# Fitting a minibinder to a peroxiredoxin's cysteine

A cysteine sits at the start of a helix in the thioredoxin-dependent peroxiredoxin of Streptomyces ipomoeae, with a threonine and an arginine close by. Enzymes of this family use such a cysteine to reduce peroxides. Here it is part of the target site for an 86-residue helical minibinder.

Target sequence: MSERLQPGDVAPAFTLPDADGNEVSLSDHKGRKVIVYFYPAALTPGCTKQACDFTDNLDLLAGAGYDVIGISPDTPEKLAKFREKESLKVTLLGDPDKQVLDAYGAFGEKKNYGKTYMGVIRSTIVVDEEGKVERALYNVRATGHVAKIIKDLGI

Starting binder: ELYYEGKISLEEVKKIEKEIIDYYEKLEENMTEEGKRIIDALMAIHLYLVLRRFIKKNVKRMSDEALDYAMNQADHYYTMFEYYLQ

Here is the predicted structure of the unmutated complex.
């Protein structure tokens, strides 16, 4: 398992398909700050709330200089269904091989009531204009997180 | 309904979880490891569906803590189900 990121690290590069199958790279966002968030699964309640909250605040974040990218292990087809059902505007990328999730430290062992499984650690990484990690937040909540990150960033 | 004092608490959601988990733990007691994986998958999807329906029905009556917990648990049980089916 890859180590968790820290402020000052070079953010791992990625090129991943979006809901339409188009390739999106981290480097496409050079010159702007990027909120890269990782979530377990499209169409589940908490992941839906998080994506809807980012969508509702996308214009505010863009005006403050932030792009937003959500990454999950879902296929582009599932992401397209997610986007349509929830009227999402946030960019959603699929990482079905989990290579980018692993590189960001967002994939690992999870425990619940003594049962263990491998899954996505809900995380938010803020990448600066030069591609360096500015903030690395792991084990974040599904609800209230977008409001908290907006407040913490001073927006 | 606006004058109804009790909001659904975190502990009420945990009670729902525990009742279902206890049921499946009994079913696992004498099973093989493969049987336990099947029961764990059934438990996970059962918990997911129960929590998803519970949230949909009760969201306006749930405390912020209960709602956040239930949403996170539903997400976890869905991905747990997928893991145990592999």
């Amino acid at each position: 398992m890859s180590e968790r990121l820290q402020p000052g690290d070079v953010a791992p590069a990625f090129t991943l398909p979006d809901a339409d199958g188009n390739e999106v790279s981290l480097s496409d966002h050079k010159g702007r700050k990027v909120i890269v968030y990782f979530y377990p699964a499209a169409l589940t309640p908490g992941c839906t709330k998080q994506a809807c909250d980012f969508t509702d605040n996308l214009d505010l974040l863009a005006g403050a200089g932030y792009d937003v990218i959500g990454i999950s292990p879902d296929t582009p087809e599932k992401l397209a269904k997610f986007r349509e059902k929830e009227s999402l505007k946030v960019t959603l990328l699929g990482d079905p091989d989990k290579q980018v999730l692993d590189a960001y430290g967002a994939f690992g062992e999870k425990k619940n009531y003594g049962k263990t499984y491998m899954g996505v650690i809900r995380s938010t990484i803020v990448v600066d204009e030069e591609g360096k990690v500015e903030r690395a937040l792991y084990n974040v909540r599904a609800t209230g997180h977008v409001a908290k990150i907006i407040k913490d960033l001073g927006i | 309904e606006l004058y109804y004092e009790g909001k659904i608490s975190l502990e009420e959601v945990k009670k729902i979880e525990k009742e279902i988990i206890d049921y499946y733990e009994k079913l696992e007691e004498n099973m093989t490891e493969e049987g336990k994986r099947i029961i764990d998958a059934l438990m996970a999807i059962h918990l997911y569906l129960v929590l998803r329906r519970f949230i949909k029905k009760n969201v306006k009556r749930m405390s912020d803590e209960a709602l956040d917990y239930a949403m996170n648990q539903a997400d976890h049980y869905y991905t747990m189900f997928e893991y145990y089916l592999q």

Every structure and binding effect described here is computed, not measured. Each variant is compared with its parent, the best design up to that point, and all mutations are in the binder.

## The pocket around Cys47

The binder's fourth helix lies across the site. Its Asp75 hydrogen-bonds to the target's Thr44 and to the backbone of Gly46 and Cys47, and forms a salt bridge with Arg122.

Should Asp75→Glu be considered a gain-of-binding variant?

Result: No, predicted binding drops sharply. The variant has no reliable pose. Glutamate keeps the charge but adds a carbon, which probably carries the carboxylate past the spot where it can meet both the backbone and the arginine.

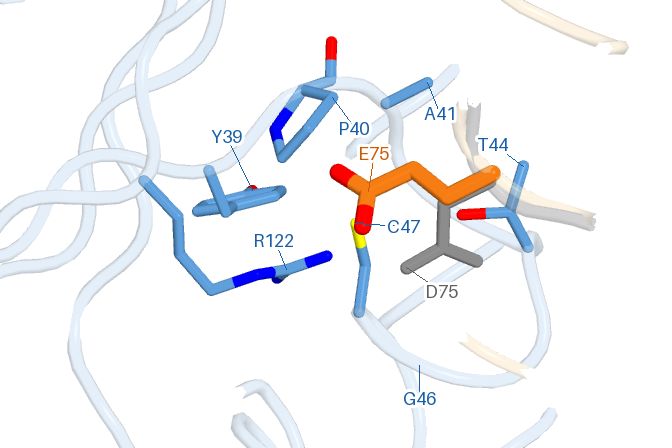
Asp75→Glu near the target's Thr44, Gly46, Cys47 and Arg122, with the old side chain gray, the new one orange and target residues blue. In every panel, a dashed line is a polar contact in that particular model; the text counts only contacts that most of the models share.

True or false: Asp75→Thr changes predicted binding very little.

Result: False; it deteriorates greatly. Again, the binder cannot be placed with confidence. Threonine is compact and polar, but a neutral hydroxyl cannot form the salt bridge and seems a poor stand-in for a carboxylate.

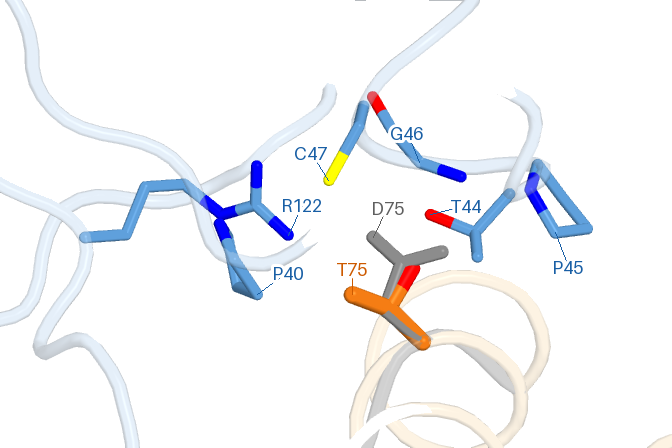
Asp75→Thr beside the target's Thr44, Gly46, Cys47 and Arg122.

We need a binder at least as good as the parent. Is Asn72→Leu/Gln73→Thr/Asp75→Leu expected to clear that bar?

Result: No, it falls far short, with no dependable pose. In the parent, Asn72 only grazes the target, while Gln73 hydrogen-bonds to the target's Asn112. Leu75 is the likeliest problem, since it offers only hydrocarbon to a polar pocket.

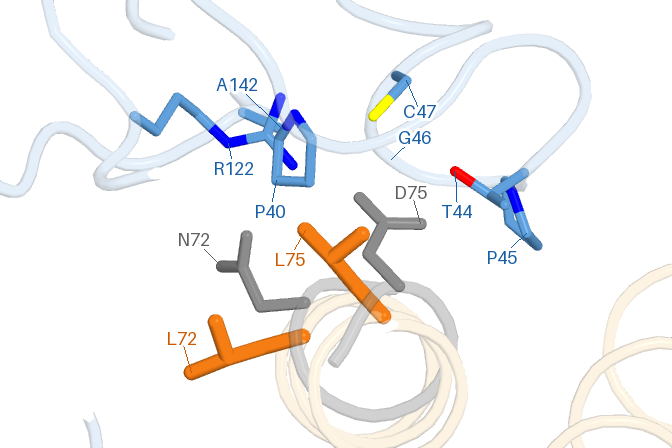
Asp75→Leu and Asn72→Leu with the target's Thr44, Cys47, Arg122 and Ala142.

Is Asp75→Tyr/Tyr78→Phe/Tyr83→Lys bad news for predicted binding?

Result: Yes, it suffers badly, and the binding geometry becomes uncertain. A bulky ring replaces the aspartate, Phe78 lacks the hydroxyl that bonds to the target's Lys78, and Lys83 removes a ring from the target's Tyr117 and Met118. Any of these could contribute.

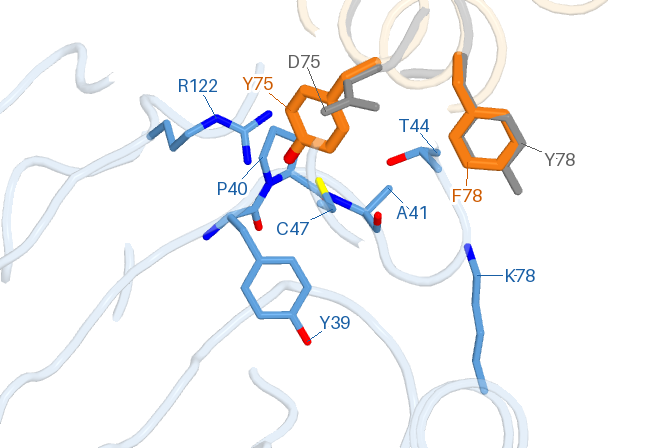
Asp75→Tyr and Tyr78→Phe near the target's Thr44, Cys47, Lys78 and Arg122.

## The rim of the pocket

Should Lys14→Val/Ile55→Tyr/Tyr78→Ser count as a predicted gain?

Result: No, it loses binding. The binder's Tyr78 rests against the target's Ala41 and Thr44 and hydrogen-bonds to its Lys78, whereas serine only brushes Thr44. Tyr55 still meets the target's Pro45, and position 14 makes little contact either way, so the missing ring at 78 is a plausible cause.

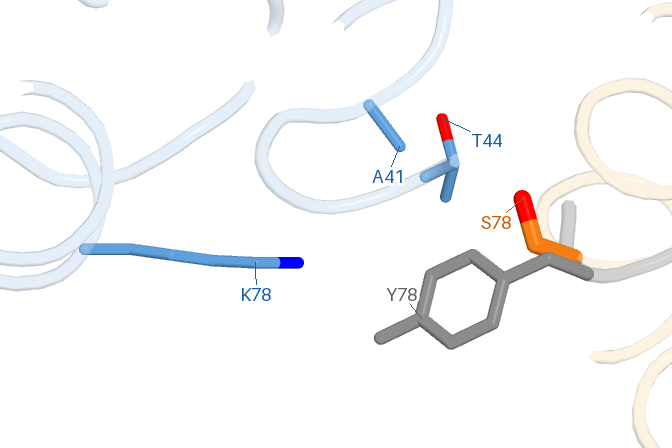
Tyr78→Ser with the target's Ala41, Thr44 and Lys78.

True or false: Ala74→Asp/Asp75→Thr/Thr79→Asp leaves modelled binding about where it is.

Result: False; it falls steeply, and no trustworthy pose emerges. Ala74 and Thr79 normally lie against the target's Pro45 and Pro40, surfaces with little to offer a charge. Thr75 is very costly alone, however, so this says little about the new aspartates.

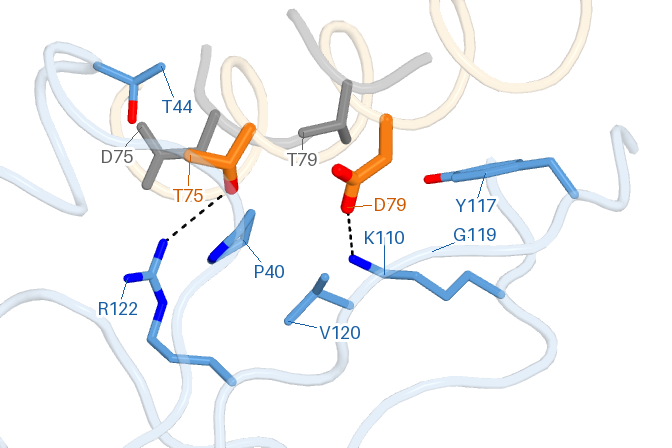
Asp75→Thr and Thr79→Asp near the target's Pro40, Thr44, Tyr117 and Arg122.

Is Gln73→Met/Asp75→Glu/Met80→Tyr predicted to at least match the parent?

Result: No, it misses by a wide margin. Met73 gives up the amide that bonds to the target's Asn112, and Tyr80 puts a ring where methionine fits against its Lys115 and Tyr117. As with Glu75 alone, the pose is unresolved.

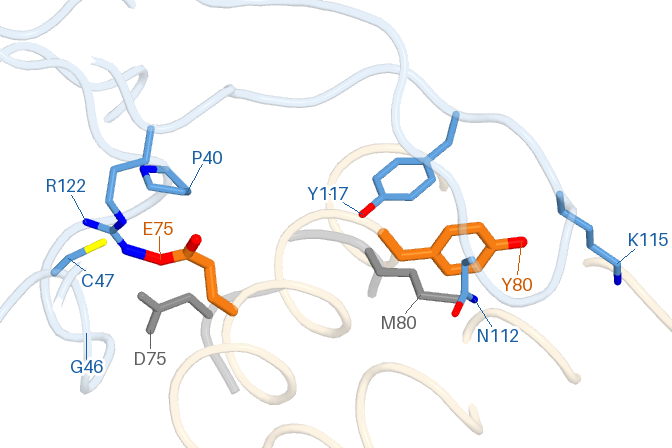
Asp75→Glu and Met80→Tyr with the target's Cys47, Lys115, Tyr117 and Arg122.

Does Glu12→Asp/Tyr48→Phe/Tyr69→His spell trouble for predicted binding?

Result: Yes, a great deal. His69 loses the tyrosine's hydrogen bond to the target's Tyr113, and the binder's Tyr84 lets go of the Thr116 backbone. Yet Phe48 settles against the target's Thr44, and position 12 stays clear of the interface. The contacts do not fully explain so large a loss.

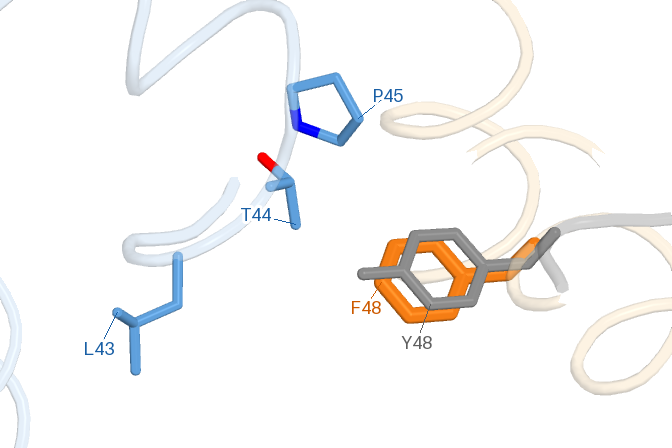
Tyr48→Phe beside the target's Leu43, Thr44 and Pro45.

## The hairpin from Lys110 to Gly119, and back toward Pro45

Should we expect a binding gain from Ala74→Arg/Asp75→Leu/His76→Trp?

Result: No, the prediction is a heavy loss, without a credible pose. Besides removing Asp75, the variant puts a long cation at the contact with the target's Pro45. It also swaps His76, which bonds to the target's Lys110 and Tyr117, for a much larger ring. Crowding may compound the loss of the carboxylate.

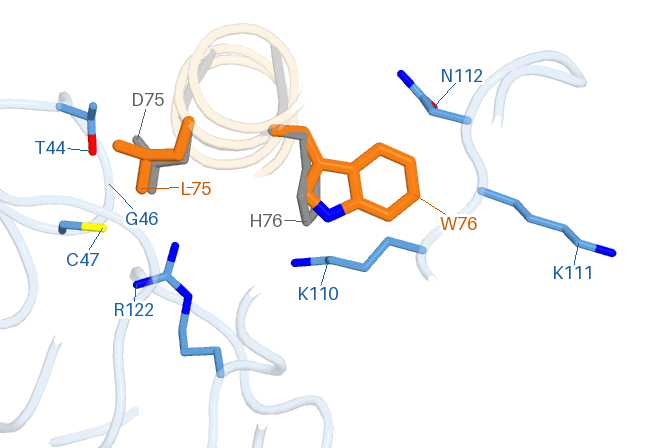
Asp75→Leu and His76→Trp near the target's Cys47, Lys110, Asn112 and Arg122.

True or false: Tyr69→Ile/Asn72→Tyr/Met80→Glu makes little difference to predicted binding.

Result: True, although the binder sits differently. Ile69 meets the target's Ala41 instead of Tyr113, and Glu80 gives up methionine's hold on the hairpin. Tyr72 lies against the target's Pro40 and Arg122 and hydrogen-bonds to Lys110 and the backbone of Val120 and Arg122. Gains and losses may cancel, and the parent stays.

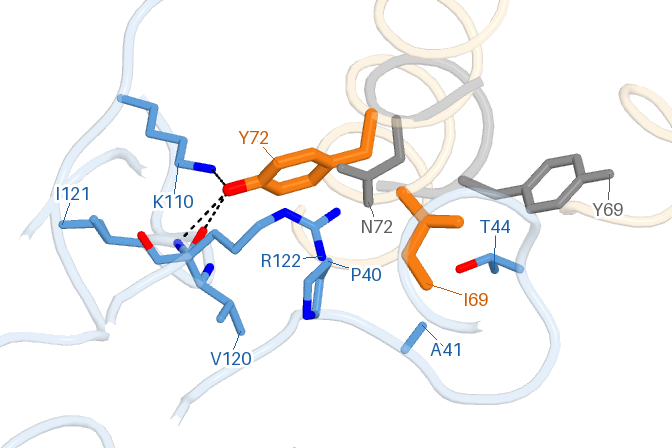
Asn72→Tyr and Tyr69→Ile with the target's Pro40, Ala41, Lys110, Val120 and Arg122.

Is Tyr83→Ala expected to bind at least as well as the parent?

Result: No, it falls well short. Tyrosine covers the target's Tyr117 and Met118, which a methyl group cannot reach. Farther away, the binder's Tyr69 loses its bond to the target's Tyr113, and Asp68 and Asp75 lose some packing. The ring may help seat the whole helix.

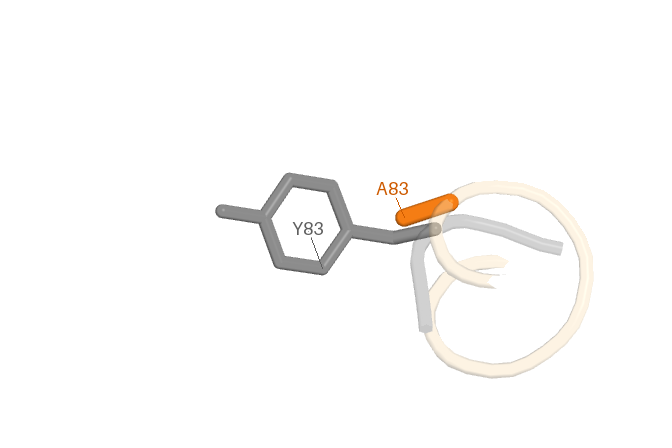
Tyr83→Ala, with the old binder laid onto the new pose.

Is Ala74→Phe/Tyr78→Val/Tyr84→Trp bad news for modelled binding?

Result: Yes, it suffers. Phe74 touches the target's Thr44 as well as Pro45, but Val78 keeps only Thr44, losing the target's Ala41 and Lys78. Trp84 forfeits the hydrogen bond to the Thr116 backbone. Extra nonpolar contact apparently does not repay what the tyrosines provide.

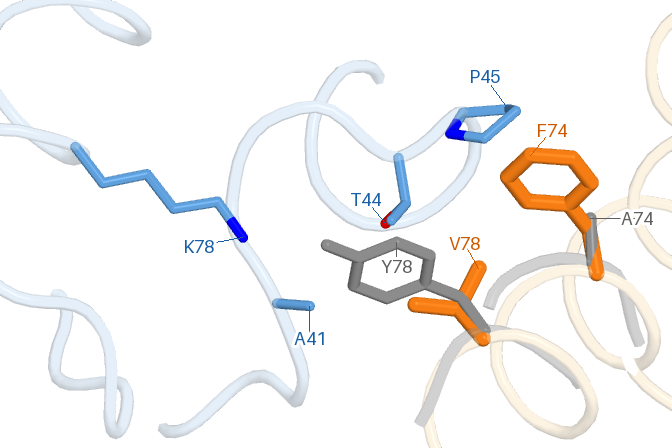
Tyr78→Val and Ala74→Phe with the target's Ala41, Thr44, Pro45 and Lys78.

## Between Pro45 and Thr143

Should Met71→Gln be considered a gain-of-binding variant?

Result: Yes, it is predicted to gain binding. Methionine leans on the target's Pro45, Gly46 and Lys49. Glutamine keeps Pro45 and adds a hydrogen bond to Thr143, suggesting that this spot suits a side chain with a polar tip. Elsewhere, the binder's Thr79 gains a bond to Tyr117, while Asp68 and His76 lose theirs to the Thr143 backbone and Lys110. This variant becomes the parent.

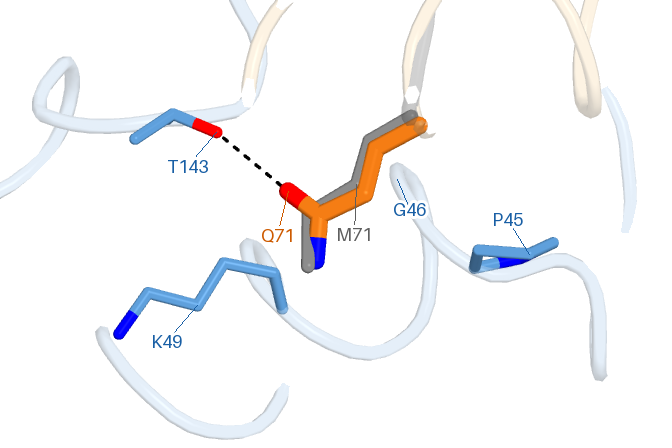
Met71→Gln among the target's Pro45, Gly46, Lys49 and Thr143.

True or false: with Gln71 in place, Asp75→Glu has little effect on predicted binding.

Result: False; it deteriorates severely. This time the contacts are readable. Glu75 keeps the salt bridge to the target's Arg122 and touches Pro40, but loses the hydrogen bonds to Thr44 and the Gly46 and Cys47 backbone. Charge alone appears insufficient.

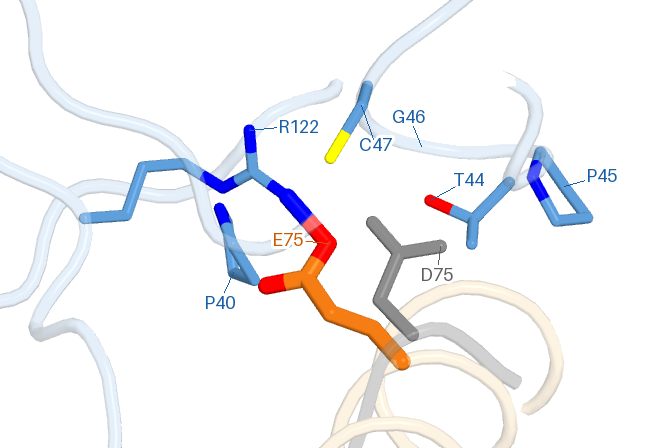
Asp75→Glu with the target's Pro40, Thr44, Gly46, Cys47 and Arg122.

## From Tyr113 across to Arg141

Does Tyr69→Ala meet the parent's standard for predicted binding?

Result: No, it falls short. In this parent, Tyr69 only skims the target's Tyr113, and alanine makes no lasting contact. The binder's Glu17 also stops packing on Tyr113, and Tyr77 shifts from the target's Asn112 to Tyr113. The ring may matter by organizing its neighbours.

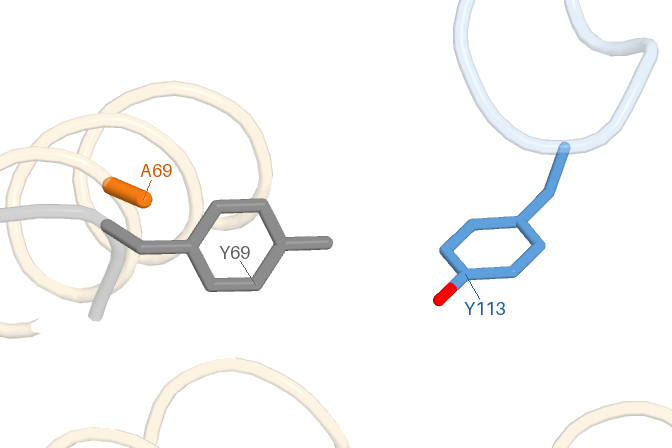
Tyr69→Ala beside the target's Tyr113.

Is Asn72→Gln/His76→Asn/Glu82→Arg bad news for predicted binding?

Result: No, good news: it rises. The longer Gln72 reaches the target's Arg141, where asparagine has no steady partner. Asn76 gives up histidine's bond to the target's Tyr117, and the binder's Thr79 now packs against that ring instead of bonding to it. Position 82 makes no stable contact before or after. No single mutation can take the credit, and all three pass into the new parent.

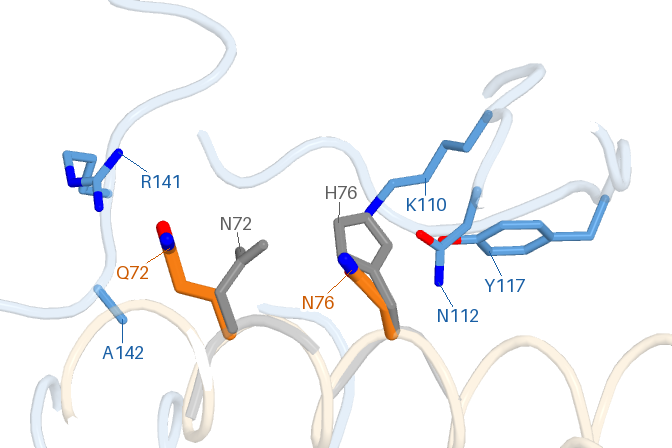
His76→Asn and Asn72→Gln with the target's Lys110, Asn112, Tyr117 and Arg141.

## The pocket and its flanks

Should Lys14→Arg/Glu25→Pro/Asp75→Val count as a predicted gain?

Result: No, it loses binding. Val75 nestles against the target's Pro40 and Cys47 but makes none of aspartate's polar bonds. Positions 14 and 25 lose their faint contact with the target's Tyr113, and proline may strain the binder's second helix. The contacts do not say why this loss is milder than with the earlier replacements of Asp75.

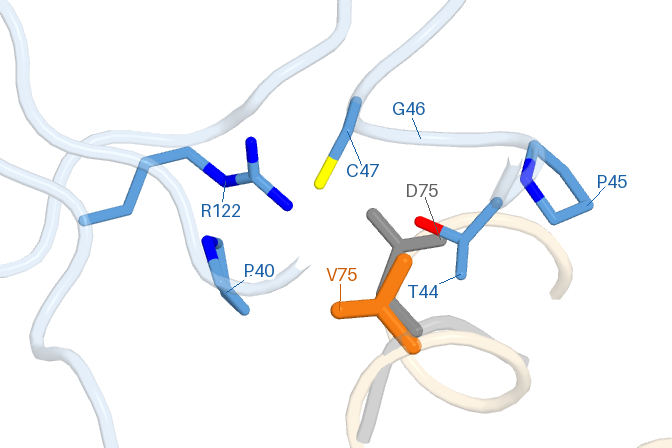
Asp75→Val with the target's Pro40, Thr44, Cys47 and Arg122.

True or false: Gln72→Tyr/Asp75→Glu/Met80→Asp barely changes computed binding.

Result: False; it drops dramatically, leaving no convincing pose. The variant replaces the glutamine that meets the target's Arg141 and the methionine that spans its Asn112, Lys115 and Tyr117. Glu75, costly in both earlier parents, could account for the loss by itself.

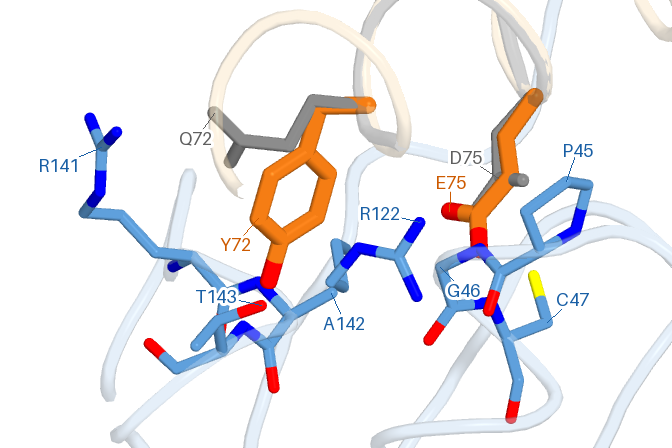
Asp75→Glu and Gln72→Tyr near the target's Cys47, Arg122, Arg141 and Thr143.

## What this target wants

The best design carries Met71→Gln/Asn72→Gln/His76→Asn/Glu82→Arg. It is predicted to bind far better than the starting design, with a confidently modelled interface.

Final binder: ELYYEGKISLEEVKKIEKEIIDYYEKLEENMTEEGKRIIDALMAIHLYLVLRRFIKKNVKRMSDEALDYAQQQADNYYTMFRYYLQ

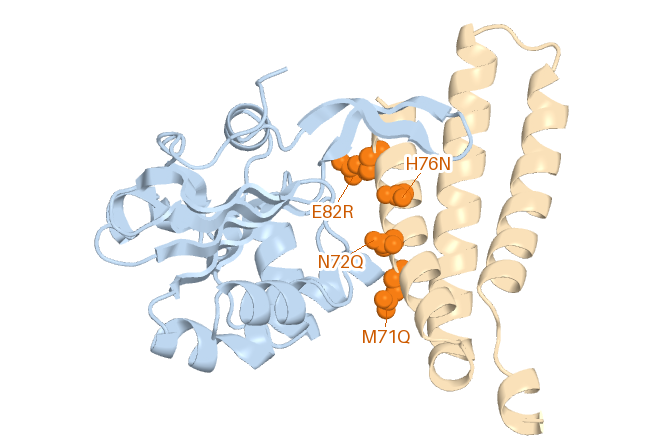
The final complex, with the target pale blue, the binder pale orange and side chains that differ from the start as orange spheres.

Above all, the predictions favor aspartate at binder position 75, where a short carboxylate can engage the target's Thr44, Arg122 and the backbone of Gly46 and Cys47 together. Every variant that replaces it fares worse, even with glutamate.

Around that anchor, they favor tyrosine at binder position 83, against the target's Tyr117 and Met118, and at 69, near its Tyr113. Tyrosines at 78 and 84 also look worth keeping, though they are only changed alongside other residues. Glutamine is preferred to methionine at 71, where it bridges the target's Pro45 and Thr143. Gln72, Asn76 and Arg82 are supported only as a set.

The best model also keeps the binder's Met80 against the hairpin, Glu17 on the target's Tyr113, and acidic Glu28, Asp40 and Asp68 paired with its Lys115 or Arg141, though none is tested alone. The changes to avoid, by these predictions, are lengthening or neutralizing Asp75 and trimming the interface tyrosines to small side chains.